The target is an Impact N-terminal domain-containing protein from Mycoplasmatota.

Target sequence: MTNFYIDNLIIKKSKFISITYEINNKKEVQEILDKLNVEHKKATHICYAYSLIENGVEIAGFSDDGEPKGTAGKPMYDLLKLKNLFGVLVVVIRYYGGVKLGAGGLVRSYRQASMLTINQILNKGIQDDKNNSRKK

Starting minibinder sequence: MKLTEKEALERGERLFEEAKKEKNQGPVLESLRYKDEDGTLYYRFDFYFDDGEVDVYIFELEEED

Predicted starting complex, target first:
Amino acid sequence: MTNFYIDNLIIKKSKFISITYEINNKKEVQEILDKLNVEHKKATHICYAYSLIENGVEIAGFSDDGEPKGTAGKPMYDLLKLKNLFGVLVVVIRYYGGVKLGAGGLVRSYRQASMLTINQILNKGIQDDKNNSRKK
Amino acid sequence: MKLTEKEALERGERLFEEAKKEKNQGPVLESLRYKDEDGTLYYRFDFYFDDGEVDVYIFELEEED
Repeated sequence: MTNFYIDNLIIKKSKFISITYEINNKKEVQEILDKLNVEHKKATHICYAYSLIENGVEIAGFSDDGEPKGTAGKPMYDLLKLKNLFGVLVVVIRYYGGVKLGAGGLVRSYRQASMLTINQILNKGIQDDKNNSRKK
Repeated sequence: MKLTEKEALERGERLFEEAKKEKNQGPVLESLRYKDEDGTLYYRFDFYFDDGEVDVYIFELEEED
């Protein structure tokens, strides 16, 4: 069972569904993406970024999935690096609403969508730290 | 775990050969050696696939002699 957080927003008639999963390995990434591609067959784009550490090596990946290069998966990955998050997969599913956003608008939209669920993980981590008062 | 540059290159090459087997068309490889703000050395490999996916591997390196 994979823990996840989900939210969405609408920007200029496009719906962006944000889902952040807690993951343990790269195999889970493909399994999740395969399921989402079936569940969201009519989505315009299914963009993602993930980051893991295995044996001291950072293993990561991202995809713009048909959005202009550097406007979706790349900004999402940059957020994971900025927040120093590992063991997560962030997916943003877009249903195009008929209004173009431009490259800058896309970058901002994917960042905004990603933060909706990334913030949920960050808030959980803070609460878990408070509940565990013992320091190492 | 810290690697020599040679070890990182060997691992990156093996990962690249494995990536070529997973898709009909092999990825394009880009690599970069860099330092972060703390002076820690890294070797990064990015594999760009035709379908727009990118895989990233980052190895921490031993300091140069």

All structures here are predicted, and each swap's effect is inferred from a model's score for the interface, not measured.

## Step 1: positions 53 and 57

Glu53Leu/Tyr57His scores far below the starting design, the initial running best. Both residues lie on the binder's third strand, which pairs with a target strand. Tyr57 hydrogen-bonds to target Lys26 and packs against target Ile59, while Glu53 only grazes target Tyr48, Phe62 and Ser63. The variant cannot be placed confidently on the target, so its contacts are unknown, although the smaller histidine may be a poor substitute for tyrosine.

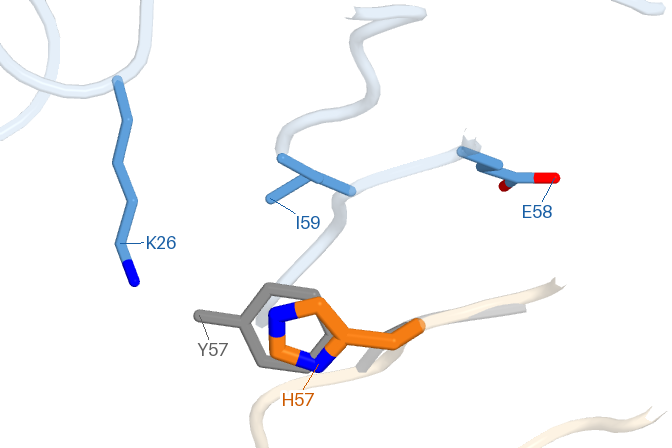
Tyr57His near target Lys26, Glu58 and Ile59, with the old side chain gray, the new one orange and target residues blue. Dashes in these pictures mark polar contacts in a single prediction; the text follows the consensus of the predictions, so the two can differ.

## Step 2: positions 53 and 57

Glu53Leu/Tyr57Asp is computed to be strongly unfavorable, again without a reliable binding pose. Aspartate could in principle pair with target Lys26, but it is short, has no ring to cover Ile59 and brings negative charge near target Glu58. Since both variants so far share Leu53, its effect remains unresolved.

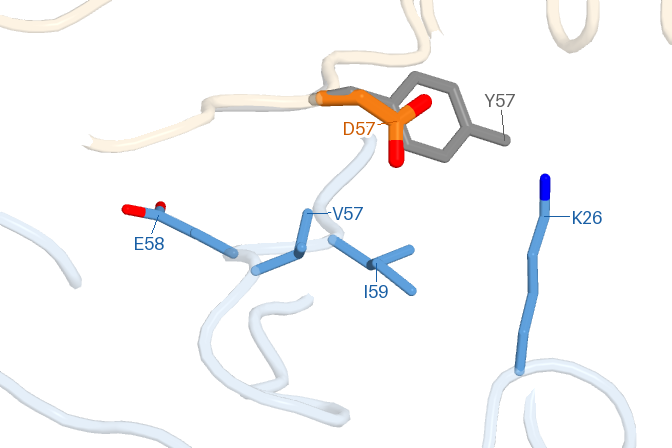
Tyr57Asp laid onto the earlier design's pose, with target Lys26, Val57, Glu58 and Ile59.

## Step 3: positions 53 and 57

Glu53His/Tyr57Asn scores below the running best. His53 keeps the same faint contacts as glutamate. Asn57 loses the hydrogen bond to target Lys26 and only brushes target Glu58 and Ile59. Three smaller replacements have now accompanied losses, suggesting that position 57 benefits from tyrosine's reach and packing surface.

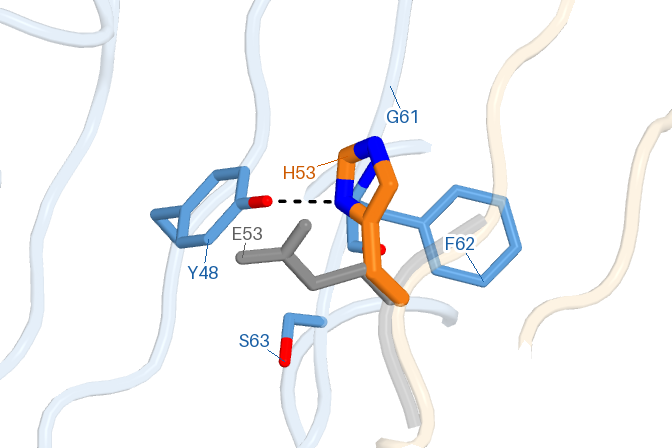
Glu53His beside target Tyr48, Gly61, Phe62 and Ser63.

## Step 4: positions 1 and 55

Met1Asn/Asp55Ile scores level with the running best and is not retained. The binder's N-terminal residue stays loosely near target Asn55 and Gly56. On the third strand, Ile55 gives up aspartate's salt bridge to target Lys26 for light contact with Lys26, Tyr50, Ala60 and Gly61. Binder Tyr57 also loses its bond to Lys26, while Glu53 gains one to target Tyr48. The salt bridge therefore appears dispensable, perhaps because the new bond compensates.

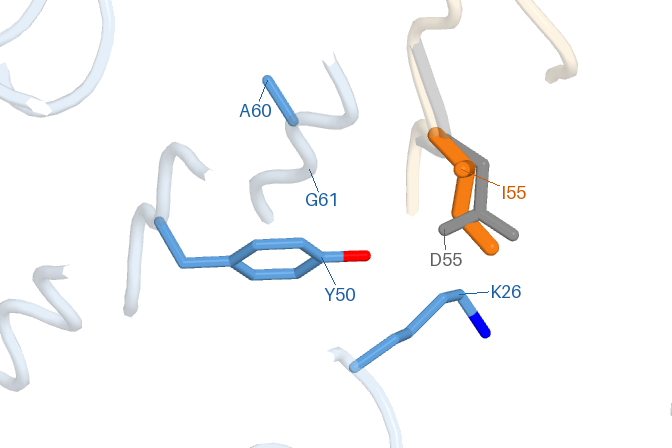
Asp55Ile among target Lys26, Tyr50, Ala60 and Gly61.

## Step 5: positions 32 and 58

Leu32Val/Ile58Thr is predicted to destabilize the complex. Position 32, on the binder's first strand, has no persistent target contact in either form. Thr58 preserves isoleucine's backbone hydrogen bonding and packing with target Glu58, so the contacts do not explain the loss. Both swaps remove hydrophobic bulk, which could matter to the interface or to the binder's fold.

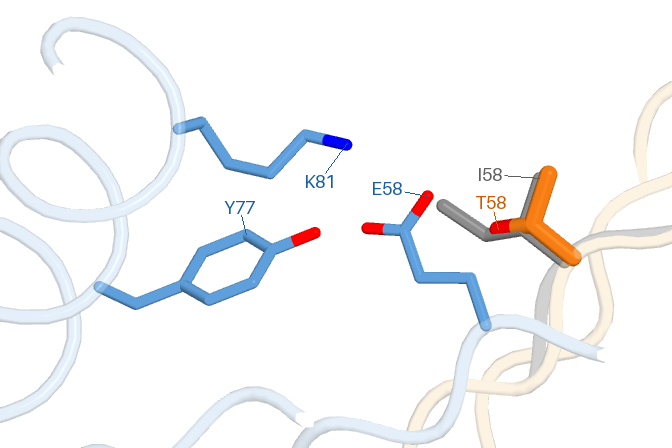
Ile58Thr with target Glu58, Tyr77 and Lys81.

## Step 6: positions 52 and 54

By the score, Gly52Val/Val54Asn is greatly inferior to the running best. Binder Val54 normally pairs its backbone with target Phe62 and packs against that residue, while Gly52 lies lightly against target Phe62, Ser63 and Asp64. No dependable pose emerges for the variant. Asparagine is polar and favors strands less than valine does, and replacing glycine restricts the backbone, so either swap could disturb this end of the pairing.

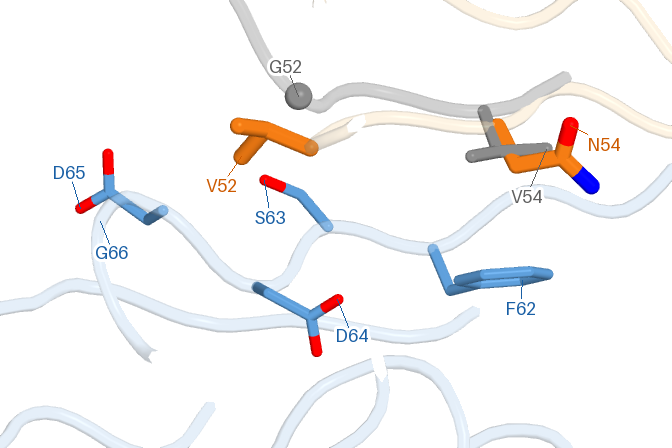
Gly52Val/Val54Asn with target Phe62, Ser63, Asp64, Asp65 and Gly66.

## Step 7: positions 52 and 53

Gly52Arg/Glu53Val is computed to be roughly neutral, and the running best stands. Arg52 adds a hydrogen bond from its backbone to target Ser63 and another to the backbone of target Glu67. Val53 remains as loosely engaged as glutamate was. Glycine is thus not essential at 52, but the extra polar bonds bring no net gain, possibly because water competes for them.

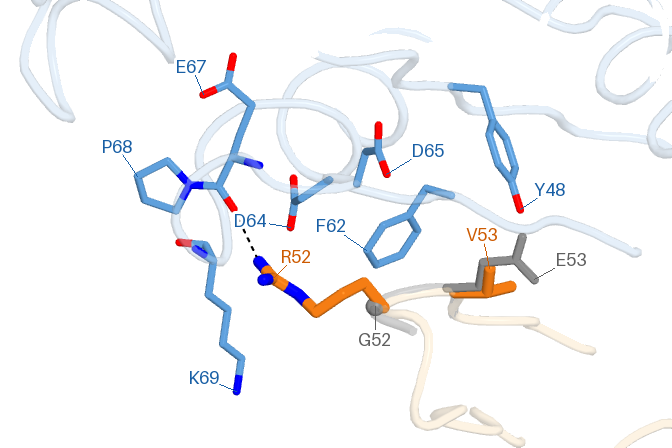
Gly52Arg/Glu53Val with target Tyr48, Phe62, Asp64, Asp65, Glu67, Pro68 and Lys69.

## Step 8: positions 57 and 59

The aromatic swaps Tyr57Phe/Phe59Trp are computed to be unfavorable. Phe57 still packs against target Ile59 but lacks the hydroxyl that bonded to Lys26. Trp59 rests on target Val57, as phenylalanine did, and finds no additional partner. The missing bond may contribute, but step 4 lost it without a net penalty, so the bulkier Trp59 could also be responsible.

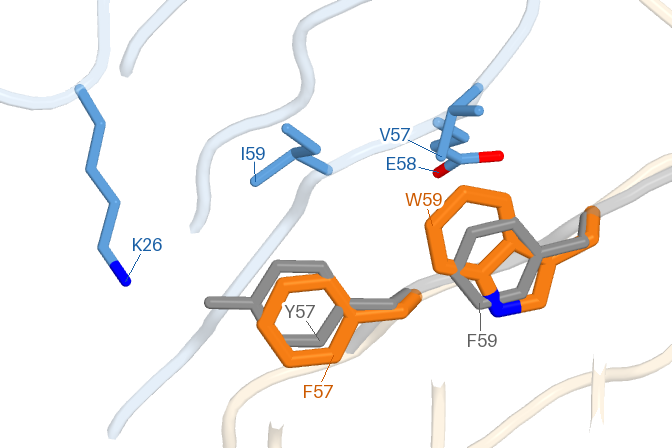
Tyr57Phe/Phe59Trp against target Lys26, Val57, Glu58 and Ile59.

## Step 9: positions 9 and 55

Leu9Ile/Asp55Trp scores above the starting design and becomes the running best. Position 9, in the binder's helix, makes no lasting target contact before or after. Trp55 replaces the salt bridge with packing against target Lys26, and binder Glu53 now both hydrogen-bonds to and packs against target Tyr48. A broad indole ring can cover the hydrocarbon part of a lysine, which may explain why tryptophan accompanies a gain where isoleucine did not. A contribution from Ile9 cannot be excluded.

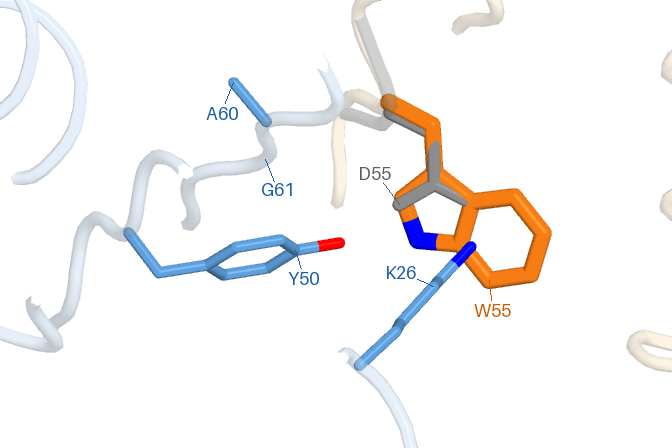
Asp55Trp among target Lys26, Tyr50, Ala60 and Gly61.

## Step 10: positions 1 and 44

Met1His/Arg44Leu is predicted to destabilize the complex substantially. His1 grazes only target Gly56, where methionine also reached Asn55. On the binder's second strand, Leu44 loses arginine's faint contact with Tyr77 on a target helix. These small changes do not account for so large a drop, though the loss of arginine's charge might matter indirectly.

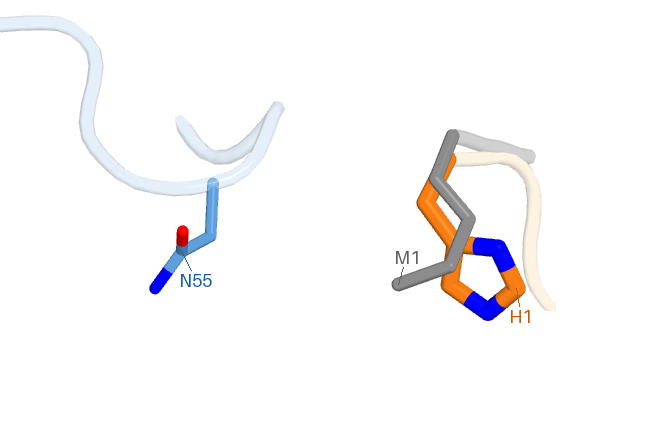
Met1His near target Asn55.

## Step 11: positions 52 and 54

Gly52Ser/Val54Phe scores far below the running best. Ser52 retains glycine's slight contacts, and Phe54 keeps both backbone pairing and packing with target Phe62. The contacts leave the result unexplained. One possibility is that a second aromatic ring fits poorly beside Phe62 in a space suited to compact valine.

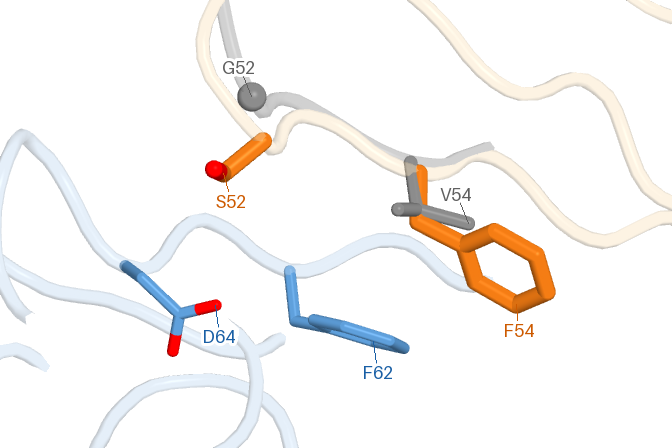
Gly52Ser/Val54Phe beside target Phe62 and Asp64.

## Step 12: positions 56 and 58

Val56Leu/Ile58Phe is inferior by the score. Leu56 keeps valine's backbone bonding and packing with target Ala60 and additionally reaches target Tyr77. Phe58 preserves the interactions with target Glu58. No contact is lost at these positions, so the cause is uncertain. Both swaps remove a β-branched side chain, a shape that favors strands, and neither replacement tried for Ile58 has matched its predecessor.

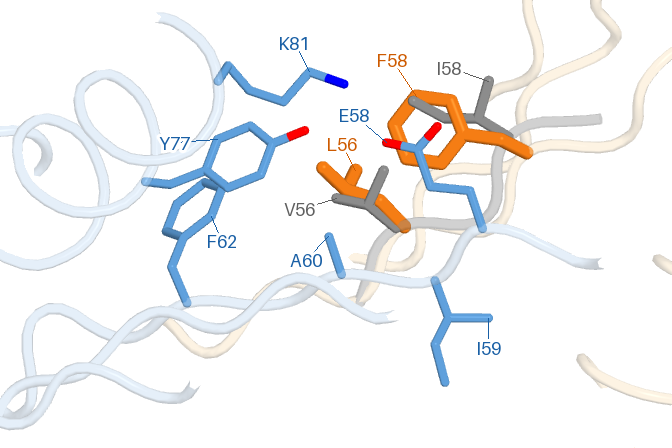
Val56Leu/Ile58Phe with target Glu58, Ile59, Ala60, Phe62, Tyr77 and Lys81.

## Step 13: positions 53 and 55

Glu53Ser/Trp55Asp, which restores the original residue at 55, is computed to be unfavorable. Asp55 recovers the salt bridge to target Lys26 at the expense of tryptophan's packing. The short Ser53 loses glutamate's hydrogen bond and packing with target Tyr48. This undoes both interface gains of step 9 and supports their joint value without separating them.

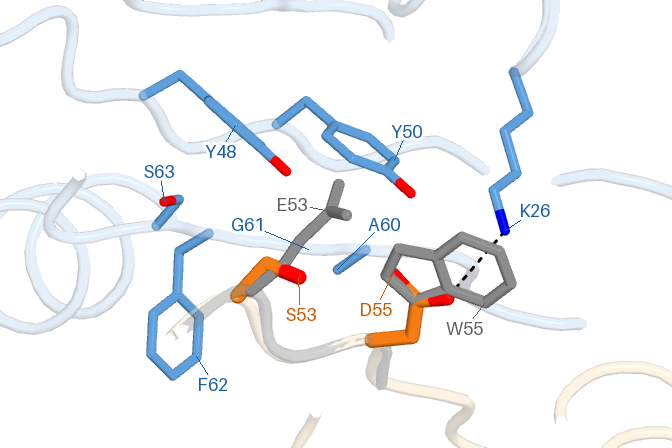
Glu53Ser/Trp55Asp with target Lys26, Tyr48, Tyr50, Ala60, Gly61, Phe62 and Ser63.

## Step 14: positions 42 and 56

Tyr42Lys/Val56Ile is predicted to stabilize the complex and is carried forward as the running best. Position 42, on the binder's second strand, forms no stable target contact with either side chain. Ile56 keeps the backbone bonding to target Ala60 and extends its packing from Ala60 alone to Phe62 and Tyr77 as well. Unlike leucine, isoleucine adds a carbon while keeping valine's β-branch, and it plausibly fills this hydrophobic patch better. The share due to Lys42 is unknown.

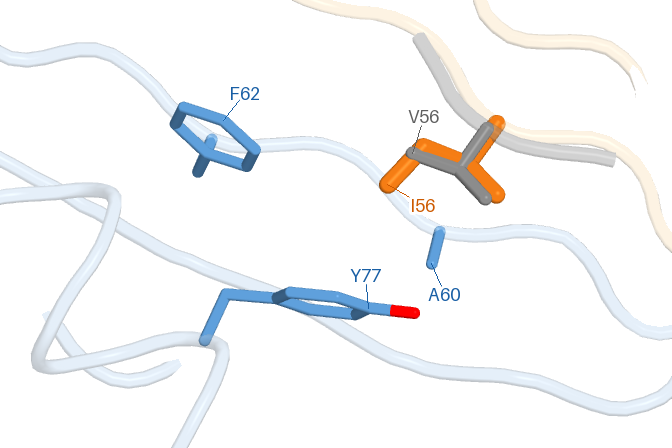
Val56Ile against target Ala60, Phe62 and Tyr77.

## Step 15: positions 52 and 53

Gly52Phe/Glu53Leu scores below the running best. Phe52 gains backbone hydrogen bonding with target Asp64 and packs against Asp64, Gly66 and Lys69. Leu53 cannot make glutamate's hydrogen bond to target Tyr48 and falls back to glancing contact. As in step 7, added contacts at 52 bring no improvement, and here the loss at Tyr48 may outweigh them.

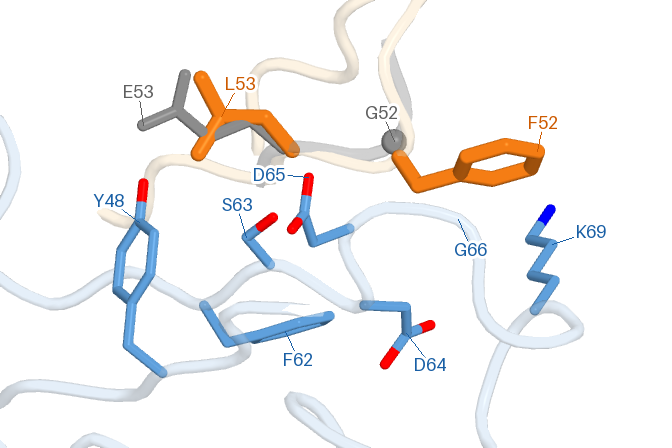
Gly52Phe/Glu53Leu with target Tyr48, Phe62, Ser63, Asp64, Asp65, Gly66 and Lys69.

## Step 16: positions 54 and 59

Val54Ile/Phe59Pro is computed to be highly unfavorable. Ile54 maintains valine's interactions with target Phe62, and Pro59 still packs against target Val57, so the contacts offer little explanation. Proline lacks a backbone amide hydrogen and tends to distort strands, making it a likely cause. However, every variant replacing Val54 has scored far lower, so even one extra carbon there may be costly.

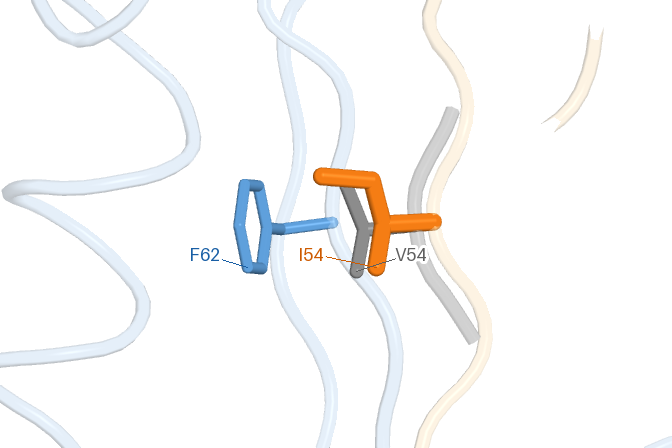
Val54Ile beside target Phe62.

## Step 17: positions 25 and 26

Gln25Leu/Gly26Thr leaves the score essentially unchanged and is not adopted. Both positions lie in a binder loop with no sustained target contact before or after. The loop appears to tolerate a more hydrophobic residue and the loss of glycine, with nothing gained at the interface.

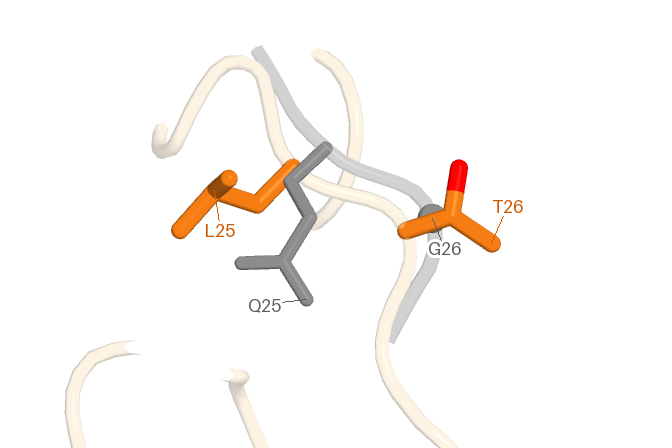
Gln25Leu/Gly26Thr, with no target residue close enough to be drawn.

## Step 18: positions 35 and 48

Lys35Arg/Tyr48Phe scores on a par with the running best, which is retained. These binder residues sit on its first and second strands, and neither engages the target consistently in either form. The swaps preserve positive charge and aromatic character, respectively, in keeping with the neutral result.

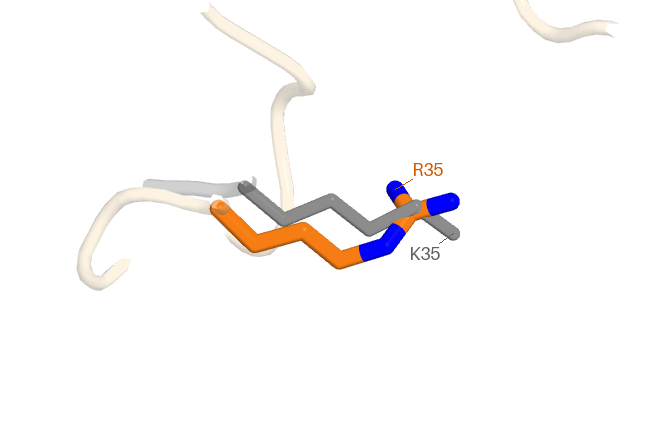
Lys35Arg, with no target residue near enough to be drawn.

## Overall best design

The design from step 14 is the best overall. It carries Leu9Ile/Tyr42Lys/Asp55Trp/Val56Ile, scores far above the starting design and has a confidently predicted interface.

Final sequence: MKLTEKEAIERGERLFEEAKKEKNQGPVLESLRYKDEDGTLKYRFDFYFDDGEVWIYIFELEEED

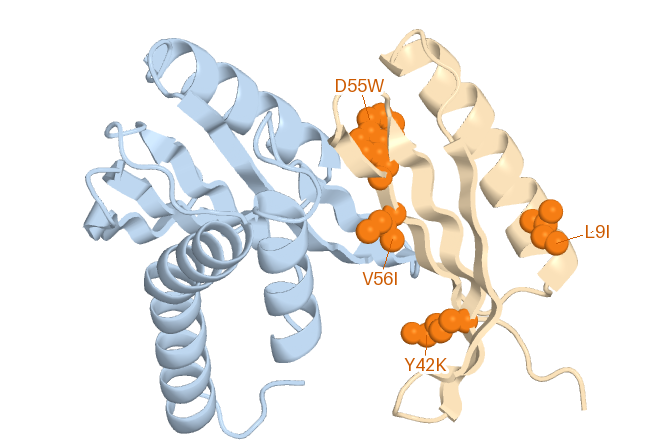
The whole final complex, with the target pale blue, the binder pale orange and side chains that differ from the start as orange spheres.

## What the predictions favor

The predictions favor a binder strand running antiparallel to the target's, with backbone hydrogen bonds from binder positions 54, 56 and 58 to target Phe62, Ala60 and Glu58. These positions appear to want β-branched hydrophobic side chains of particular sizes: valine at 54, isoleucine at 56 to reach target Ala60, Phe62 and Tyr77, and isoleucine at 58.

On the strand's other face, the favored residues are large or long. Trp55 packs against target Lys26, Tyr57 bonds to that lysine while covering target Ile59, and Phe59 rests on target Val57. Glu53 supplies a hydrogen bond and packing to target Tyr48.

Because every swap was tested with a partner, the residue-level preferences remain inferences. They argue against replacing Val54, Tyr57 or Ile58, putting proline in the pairing strand, or giving up the Tyr48 bond once it has formed. The Met1His/Arg44Leu pair is also best avoided, despite its slight contacts. Extra contacts from position 52 bring no predicted gain, and at 55 the predictions favor broad packing on Lys26 over a salt bridge to it.